Sequence edits in a minibinder against cysteine dioxygenase type I

The target was cysteine dioxygenase type I from Streptomycetaceae.

Target sequence: MTATPTTPAADDSGSPREDRQPAGADFALPSMDLAALRWFDPAGRAVQRLHASEQCDVIVVGWEAGQQSSYHDHGVSESVVIVVEGRITAESEGATRVLGPAEVLVTPRGAHHRMRNDGPERAVTFHVYAPPMSGGVSAPYRDHTTPSD

Starting binder sequence: SLLLRVLKNPEKAIKFLRALLRGIRLAEKGKSPEEIRAVLREQFRDDFPDFTDEEIEELVQIIMDMIRGFMESRRRRRSDDDQ

This is the structural model for those sequences.
Amino acid sequence: MTATPTTPAADDSGSPREDRQPAGADFALPSMDLAALRWFDPAGRAVQRLHASEQCDVIVVGWEAGQQSSYHDHGVSESVVIVVEGRITAESEGATRVLGPAEVLVTPRGAHHRMRNDGPERAVTFHVYAPPMSGGVSAPYRDHTTPSD
Amino acid sequence: SLLLRVLKNPEKAIKFLRALLRGIRLAEKGKSPEEIRAVLREQFRDDFPDFTDEEIEELVQIIMDMIRGFMESRRRRRSDDDQ
């Protein structure tokens, strides 16, 4: 356990080698202080850009209830989204999926989708795009779609 | 990319996020970059025993960049008080 007030995760700081979760055991989001990632904006999704390199872009998004992305794709980039807090509805042509904490959404290159927080609680999501969408390496969202995450 | 491969696996993704949050907390406590790297490197060796040293160093560097981006984002908001 670190010095945070959160419940220890499977990798307890006192005995990480002894307390590692076995492969295939119950999967759970570790108890952590999520305050560092929590940022919200009543005017629209709050985006924090944590990393940009030639290999990938990384952002964290805070969603108040009712906030949503456009319906869009990421051009040549694949994305992975992990729900950190709350629930997010992911819609793609003809289908929806509701994701809760620790669940992962993979969006293939060119796949159109929208993410939205159907509420009533706030949500936080962690996003990685590769190749990166910053600069000129990814197709602009606005060429074929409305703005993306 | 290595990070996408990690994050597509939910158990690995959680281990990565835990390491990121731990790194942020250590930085907020004033630990040096060298101290933070050492903690994360050891944690990743335990969490990803099948990864090469090069892969572990890449993950550590990605987290160090994210901590920097997070701290810069907070600093920019405080500099807006210069009015």

All structures and binding effects described here were predicted by computation, and none was measured.

Mutant 1. The edit L to I at position 20 reduced predicted binding relative to the parent, the best design so far and at this point the starting one. Both side chains lay against target F126, but the binder shifted and its F70 reached target L37. Branching close to the backbone may have suited this helix 2 site less well.

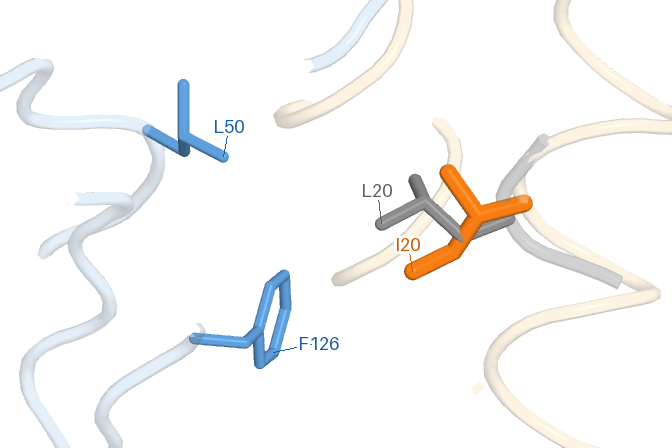
L to I at position 20 near target L50 and F126, with the old side chain gray, the new one orange and target residues blue. Dashes in these pictures mark polar contacts in a single prediction; the discussion ignores those that don't recur across predictions.

Mutant 2. Combining L to E at position 4 with Q to L at position 43 was predicted to weaken binding greatly, and no reliable binding mode emerged. Binder L4 had rested on target V80, V128 and A130, while position 43 had no stable contact. A charge on that nonpolar patch was the likelier cause, though the edits were not separated.

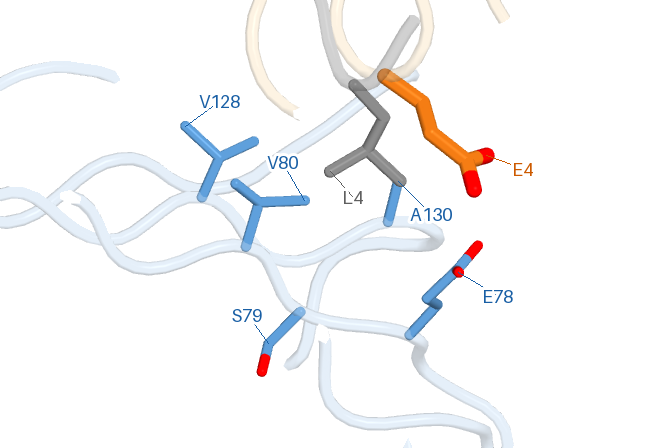
L to E at position 4, overlaid on the parent's pose, with target E78, V80, V128 and A130.

Mutant 3. With D to E at position 65, the mutant scored below the parent. The longer acid kept the contact with target H51 and added a hydrogen bond to it, so the contacts did not explain the decline.

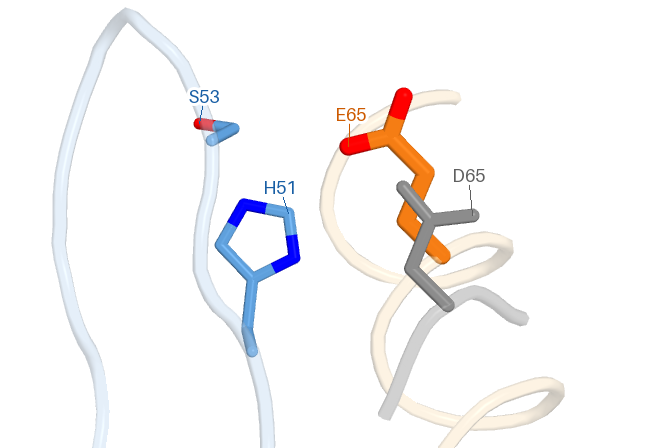
D to E at position 65, with target H51 and S53.

Mutant 4. The edit F to D at position 16 was predicted to be severely damaging, leaving the binder without a dependable placement. Binder F16 had only grazed target F126. The ring may have supported the binder's own fold, or a charge may have been unwelcome beside that aromatic residue.

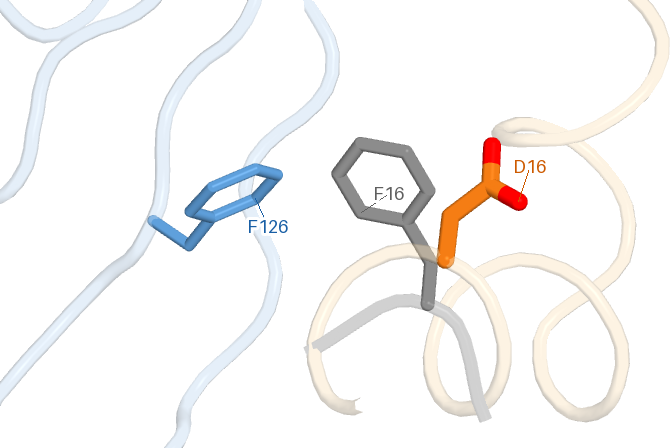
F to D at position 16, with target F126.

Mutant 5. After E to Q at position 11 and L to F at position 21, predicted binding was essentially unchanged, and the parent was kept. Position 11 lost its contact with target F27. As the binder shifted, its F21 retained target L37 and exchanged M32 for D33 and L34, suggesting room for a larger hydrophobic group.

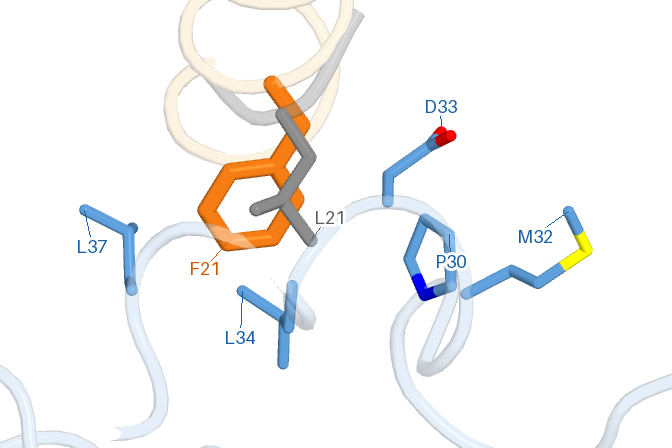
L to F at position 21, with target M32, D33, L34 and L37.

Mutant 6. Pairing L to R at position 3 with I to Y at position 14 sharply reduced predicted binding, and the complex could not be modelled with confidence. Binder L3 had touched target V128, and binder I14 had nestled among target F27, L29, P30 and A102. Either the new charge or the bulky ring could have disrupted these nonpolar contacts.

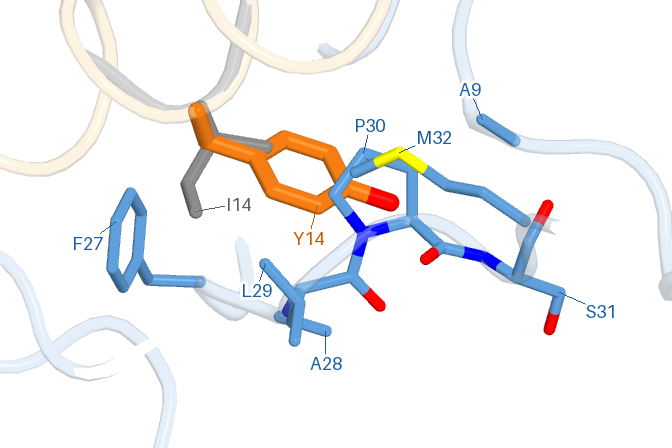
I to Y at position 14, overlaid on the parent's pose, with target F27, L29 and P30.

Mutant 7. The mutant carrying K to V at position 8 scored far below the parent and had no trustworthy docked structure. Binder K8 had formed a salt bridge with target E78 and lain across V80 and V106. A short, branched valine probably could not cover the same surface, and it is also less suited to a helix.

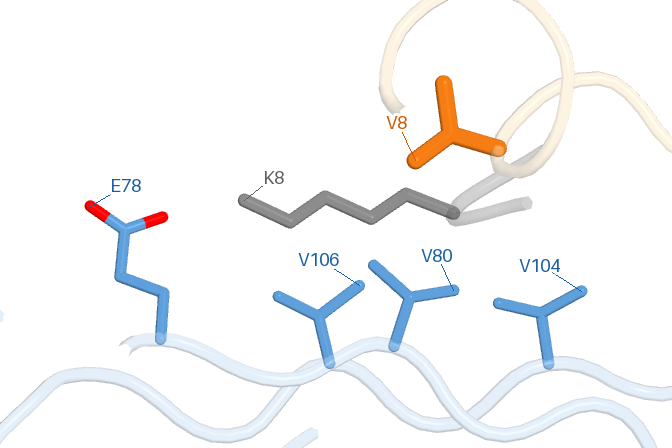
K to V at position 8, with target E78, V80 and V106.

Mutant 8. Together, L to Q at position 4 and L to N at position 17 were predicted to be highly damaging, with no credible arrangement of the two chains. Binder L4 had covered target V80, V128 and A130, and binder L17 had met target I82 and F126. Polar amides were presumably poor substitutes at one or both hydrophobic sites.

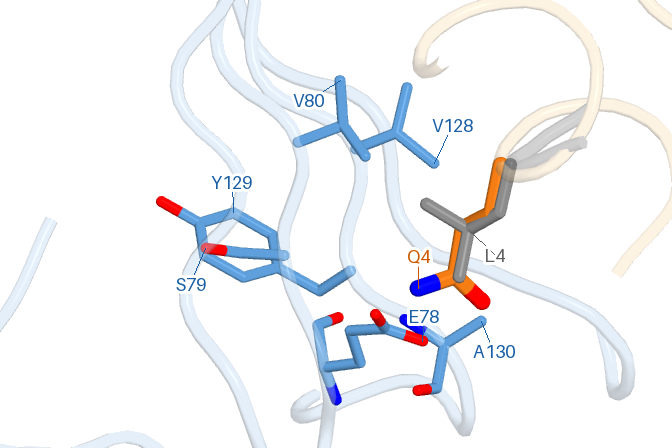
L to Q at position 4, overlaid on the parent's pose, with target V80, V128 and A130.

Mutant 9. Predicted binding was reduced by L to F at position 4 together with D to V at position 47. Binder F4 kept target V80 and A130 and reached E78 and S79, but lost V128. Position 47 made no lasting contact in either form. The ring may have fitted less well than leucine, although an indirect effect of the second edit remained possible.

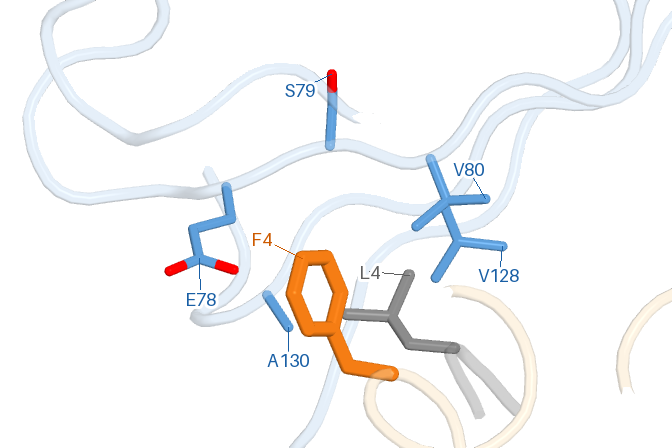
L to F at position 4, with target E78, S79, V80, V128 and A130.

Mutant 10. The edit K to F at position 8 was predicted to be tolerated, with no clear gain, so the parent stayed. The salt bridge disappeared, and the ring spread over target E78, S79, V80, V128 and A130. The binder moved, its L3 and L4 both leaving target V128. Set beside the valine result, this suggested that a large side chain could make up for the missing charge.

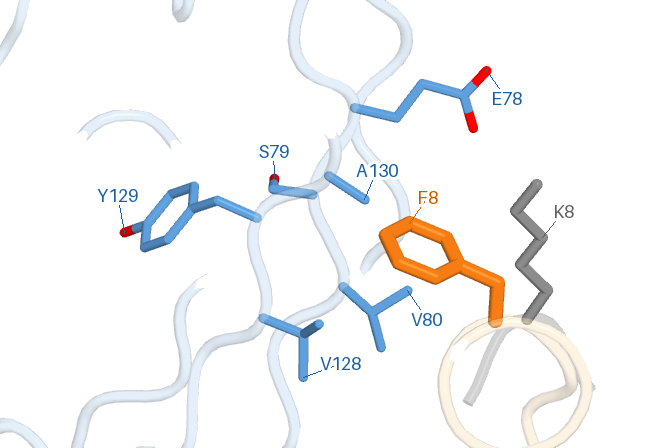
K to F at position 8, with the parent overlaid on the mutant's pose and target E78, V80, V128 and A130 drawn.

Mutant 11. Introducing I to S at position 14 and D to K at position 46 was predicted to weaken binding. Binder S14 retained only target F27, giving up L29, P30 and A102, and binder L21 moved from target M32 to L34. Position 46 had no persistent contact before or after, so lost hydrophobic coverage at position 14 was the more plausible explanation.

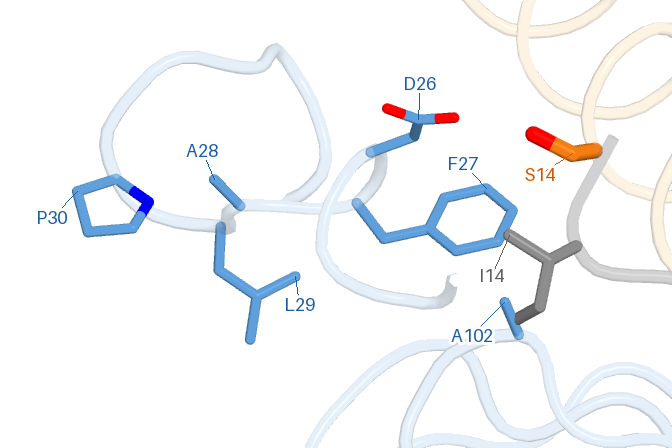
I to S at position 14, with target F27, L29, P30 and A102.

Mutant 12. With L to K at position 3 and K to Y at position 29, predicted binding fell steeply and the binder's placement became uncertain. Binder L3 had leaned on target V128, whereas binder K29 had no regular partner on the target. As in mutant 6, a positive charge at position 3 was a suspect, but neither mutant tested it alone.

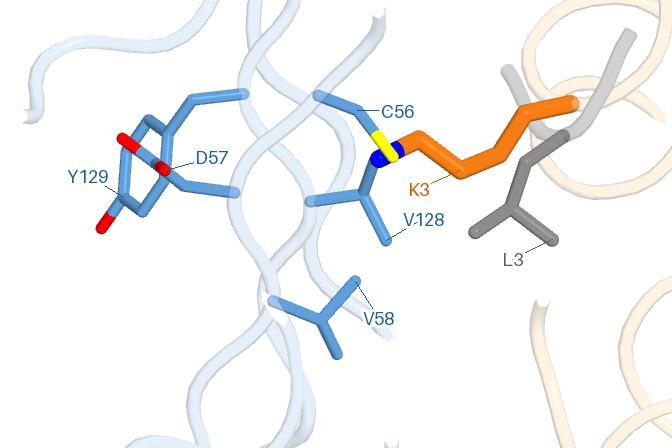
L to K at position 3, overlaid on the parent's pose, with target C56, V58 and V128.

Mutant 13. The pair L to W at position 4 and D to Q at position 65 scored far below the parent and yielded no convincing complex. Tryptophan may have been too large for the leucine's site on target V80, V128 and A130. Removing the acid beside target H51 could also have contributed.

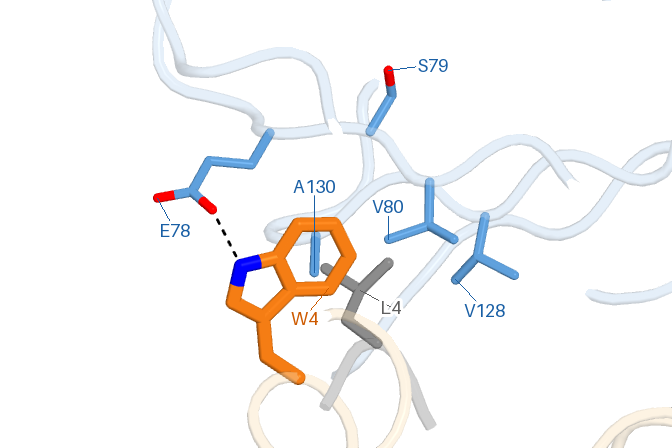
L to W at position 4, with target V80, V128 and A130.

Mutant 14. Changing R to L at position 18 reduced predicted binding. Arginine had touched target P30 and M32, but leucine reached only M32, and binder L7 lost target F126. The longer side chain appeared to span this loop better.

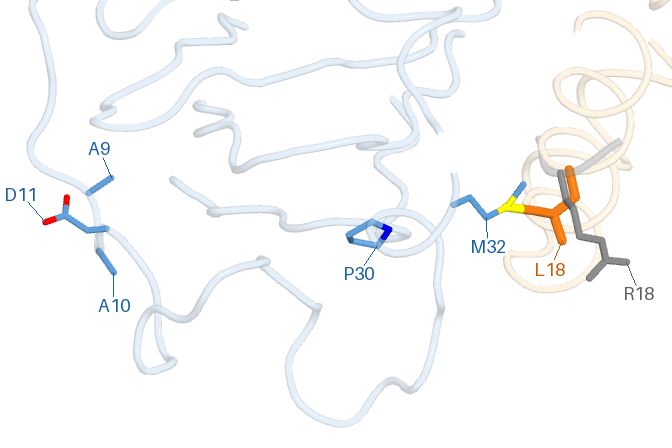
R to L at position 18, with target P30 and M32.

Mutant 15. The edit M to W at position 66 was predicted to weaken binding substantially. Methionine had fitted among target L50, H51, V58 and F126. Tryptophan gained target C56 and a hydrogen bond to H51, but lost L50. The binder also shifted, its L3 leaving target V128 and its L4 leaving V80 and V128. The rigid ring seemed to spoil the fit well beyond its own site.

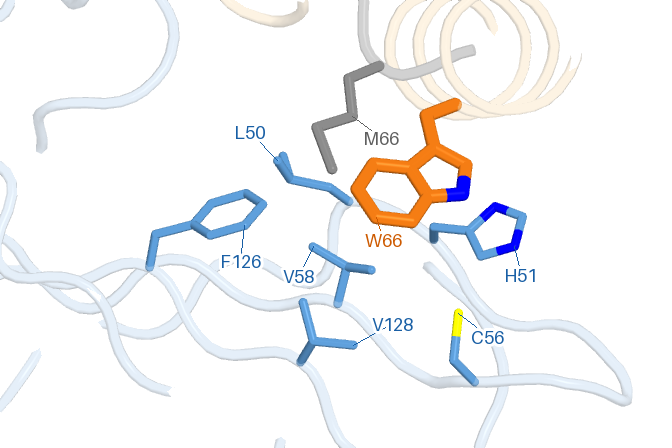
M to W at position 66, with target L50, H51, C56, V58 and F126.

Mutant 16. Making P to R at position 10 and G to N at position 69 improved predicted binding, and this mutant became the parent. Binder R10 traded proline's contacts with target F27 and V104 for contact with A102 and a hydrogen bond to its backbone. Binder N69 hydrogen-bonded to the backbone of target L50, which glycine had hardly reached, and binder D65 gained a hydrogen bond to target H51. Exposed backbone groups plausibly offered good polar anchors, though either edit could have supplied the benefit.

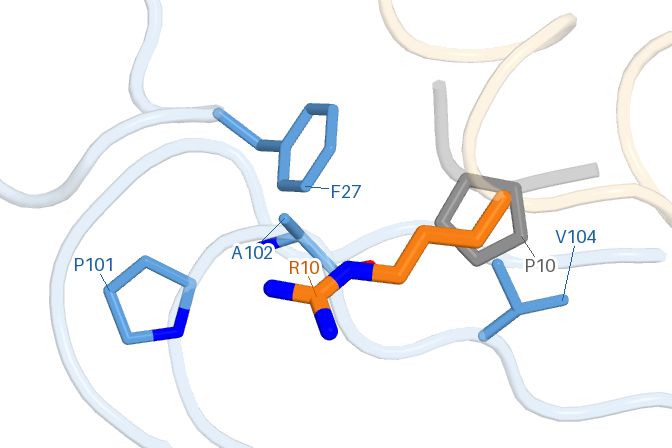
P to R at position 10, with target F27, A102 and V104.

Mutant 17. The combination of R to E at position 25 and S to Q at position 73 was predicted to be advantageous, and both edits were carried forward. Position 25 gave up a salt bridge with target D33. Where serine had just brushed target Q48, the longer Q73 lay against it and hydrogen-bonded to the backbone of target R49. Reaching that strand may have outweighed the lost charge pair, but the edits were only tested together.

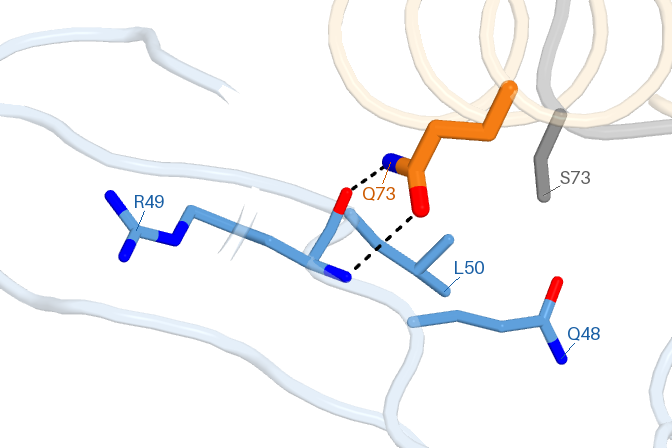
S to Q at position 73, with target Q48, R49 and L50.

Mutant 18. The edit L to M at position 7 was predicted to strengthen binding, making this the new parent. Methionine kept target V80, F126 and V128 and added I82, although binder I14 lost target L29. Its flexible, unbranched chain probably filled the hydrophobic surface of these strands more completely.

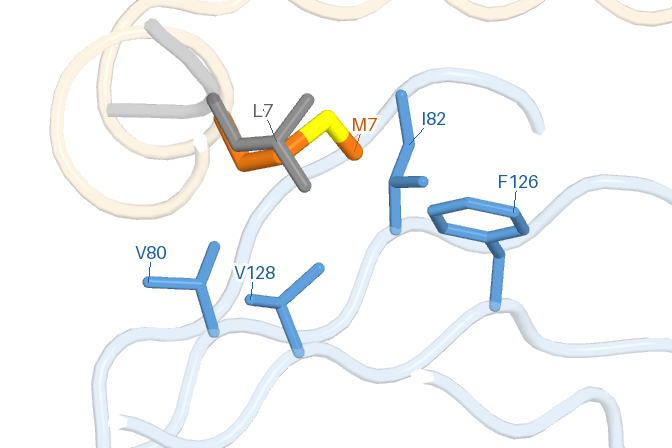
L to M at position 7, with target V80, I82, F126 and V128.

Mutant 19. With R to W at position 10, predicted binding stayed about level, and the parent was retained. Tryptophan lost the hydrogen bond to target A102 and only skimmed A102 and V104. That bond therefore seemed dispensable, hinting that the gain in mutant 16 came from N69 or from removing the proline.

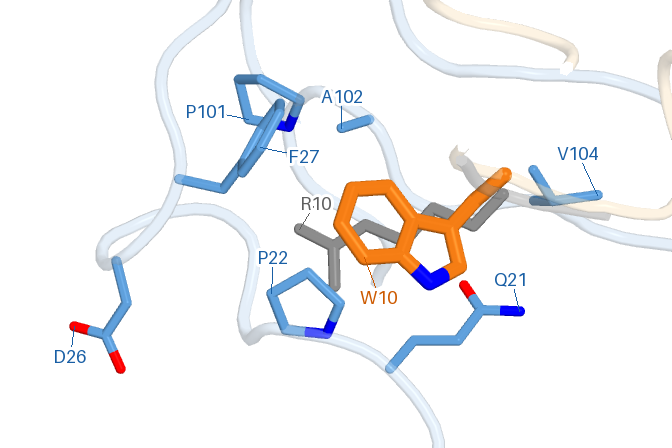
R to W at position 10, with target F27, A102 and V104.

The best design was mutant 18, which carried M7, R10, E25, N69 and Q73. It scored far above the starting design, and its interface was predicted with confidence.

Final binder sequence: SLLLRVMKNREKAIKFLRALLRGIELAEKGKSPEEIRAVLREQFRDDFPDFTDEEIEELVQIIMDMIRNFMEQRRRRRSDDDQ

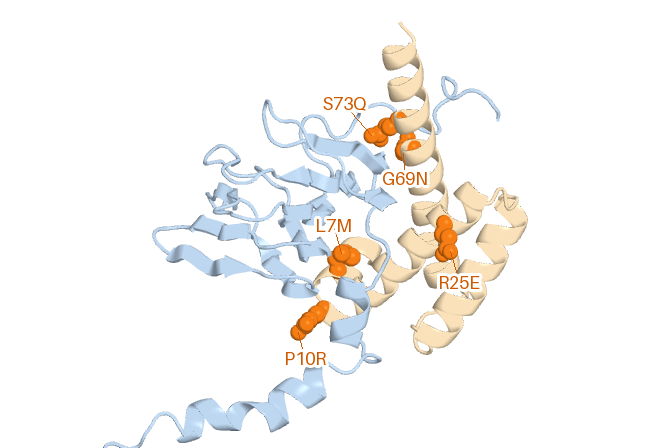
The final complex, with the target pale blue, the binder pale orange and the side chains that differ from the start as orange spheres.

Against this target, the predictions favored medium-sized hydrophobic side chains over the strands bearing V80, I82, F126 and V128. The binder supplied L3, L4, M7, L17 and L20, with an aromatic F16 alongside and a flexible M66 among target L50, H51, V58 and F126. Binder position 8 did best with a large side chain, K or F. Toward target A102, M32 and L37, the predictions supported keeping a nonpolar I14, a long R18 and a hydrophobic residue at position 21.

Around this core, the favored designs placed amides at binder positions 69 and 73, within hydrogen-bonding reach of the backbone of target L50 and R49, and kept the short acid D65 beside target H51. Position 10 accepted either R or W.

The predictions argued against binder D16, V8, W66, I20, E65 and L18. Less directly, because the edits came in pairs, they also disfavored charged or polar residues at positions 3, 4, 14 and 17, and aromatic rings at 4 and 14. An added hydrogen bond was not enough on its own: the designs that advanced also preserved the hydrophobic core of the interface.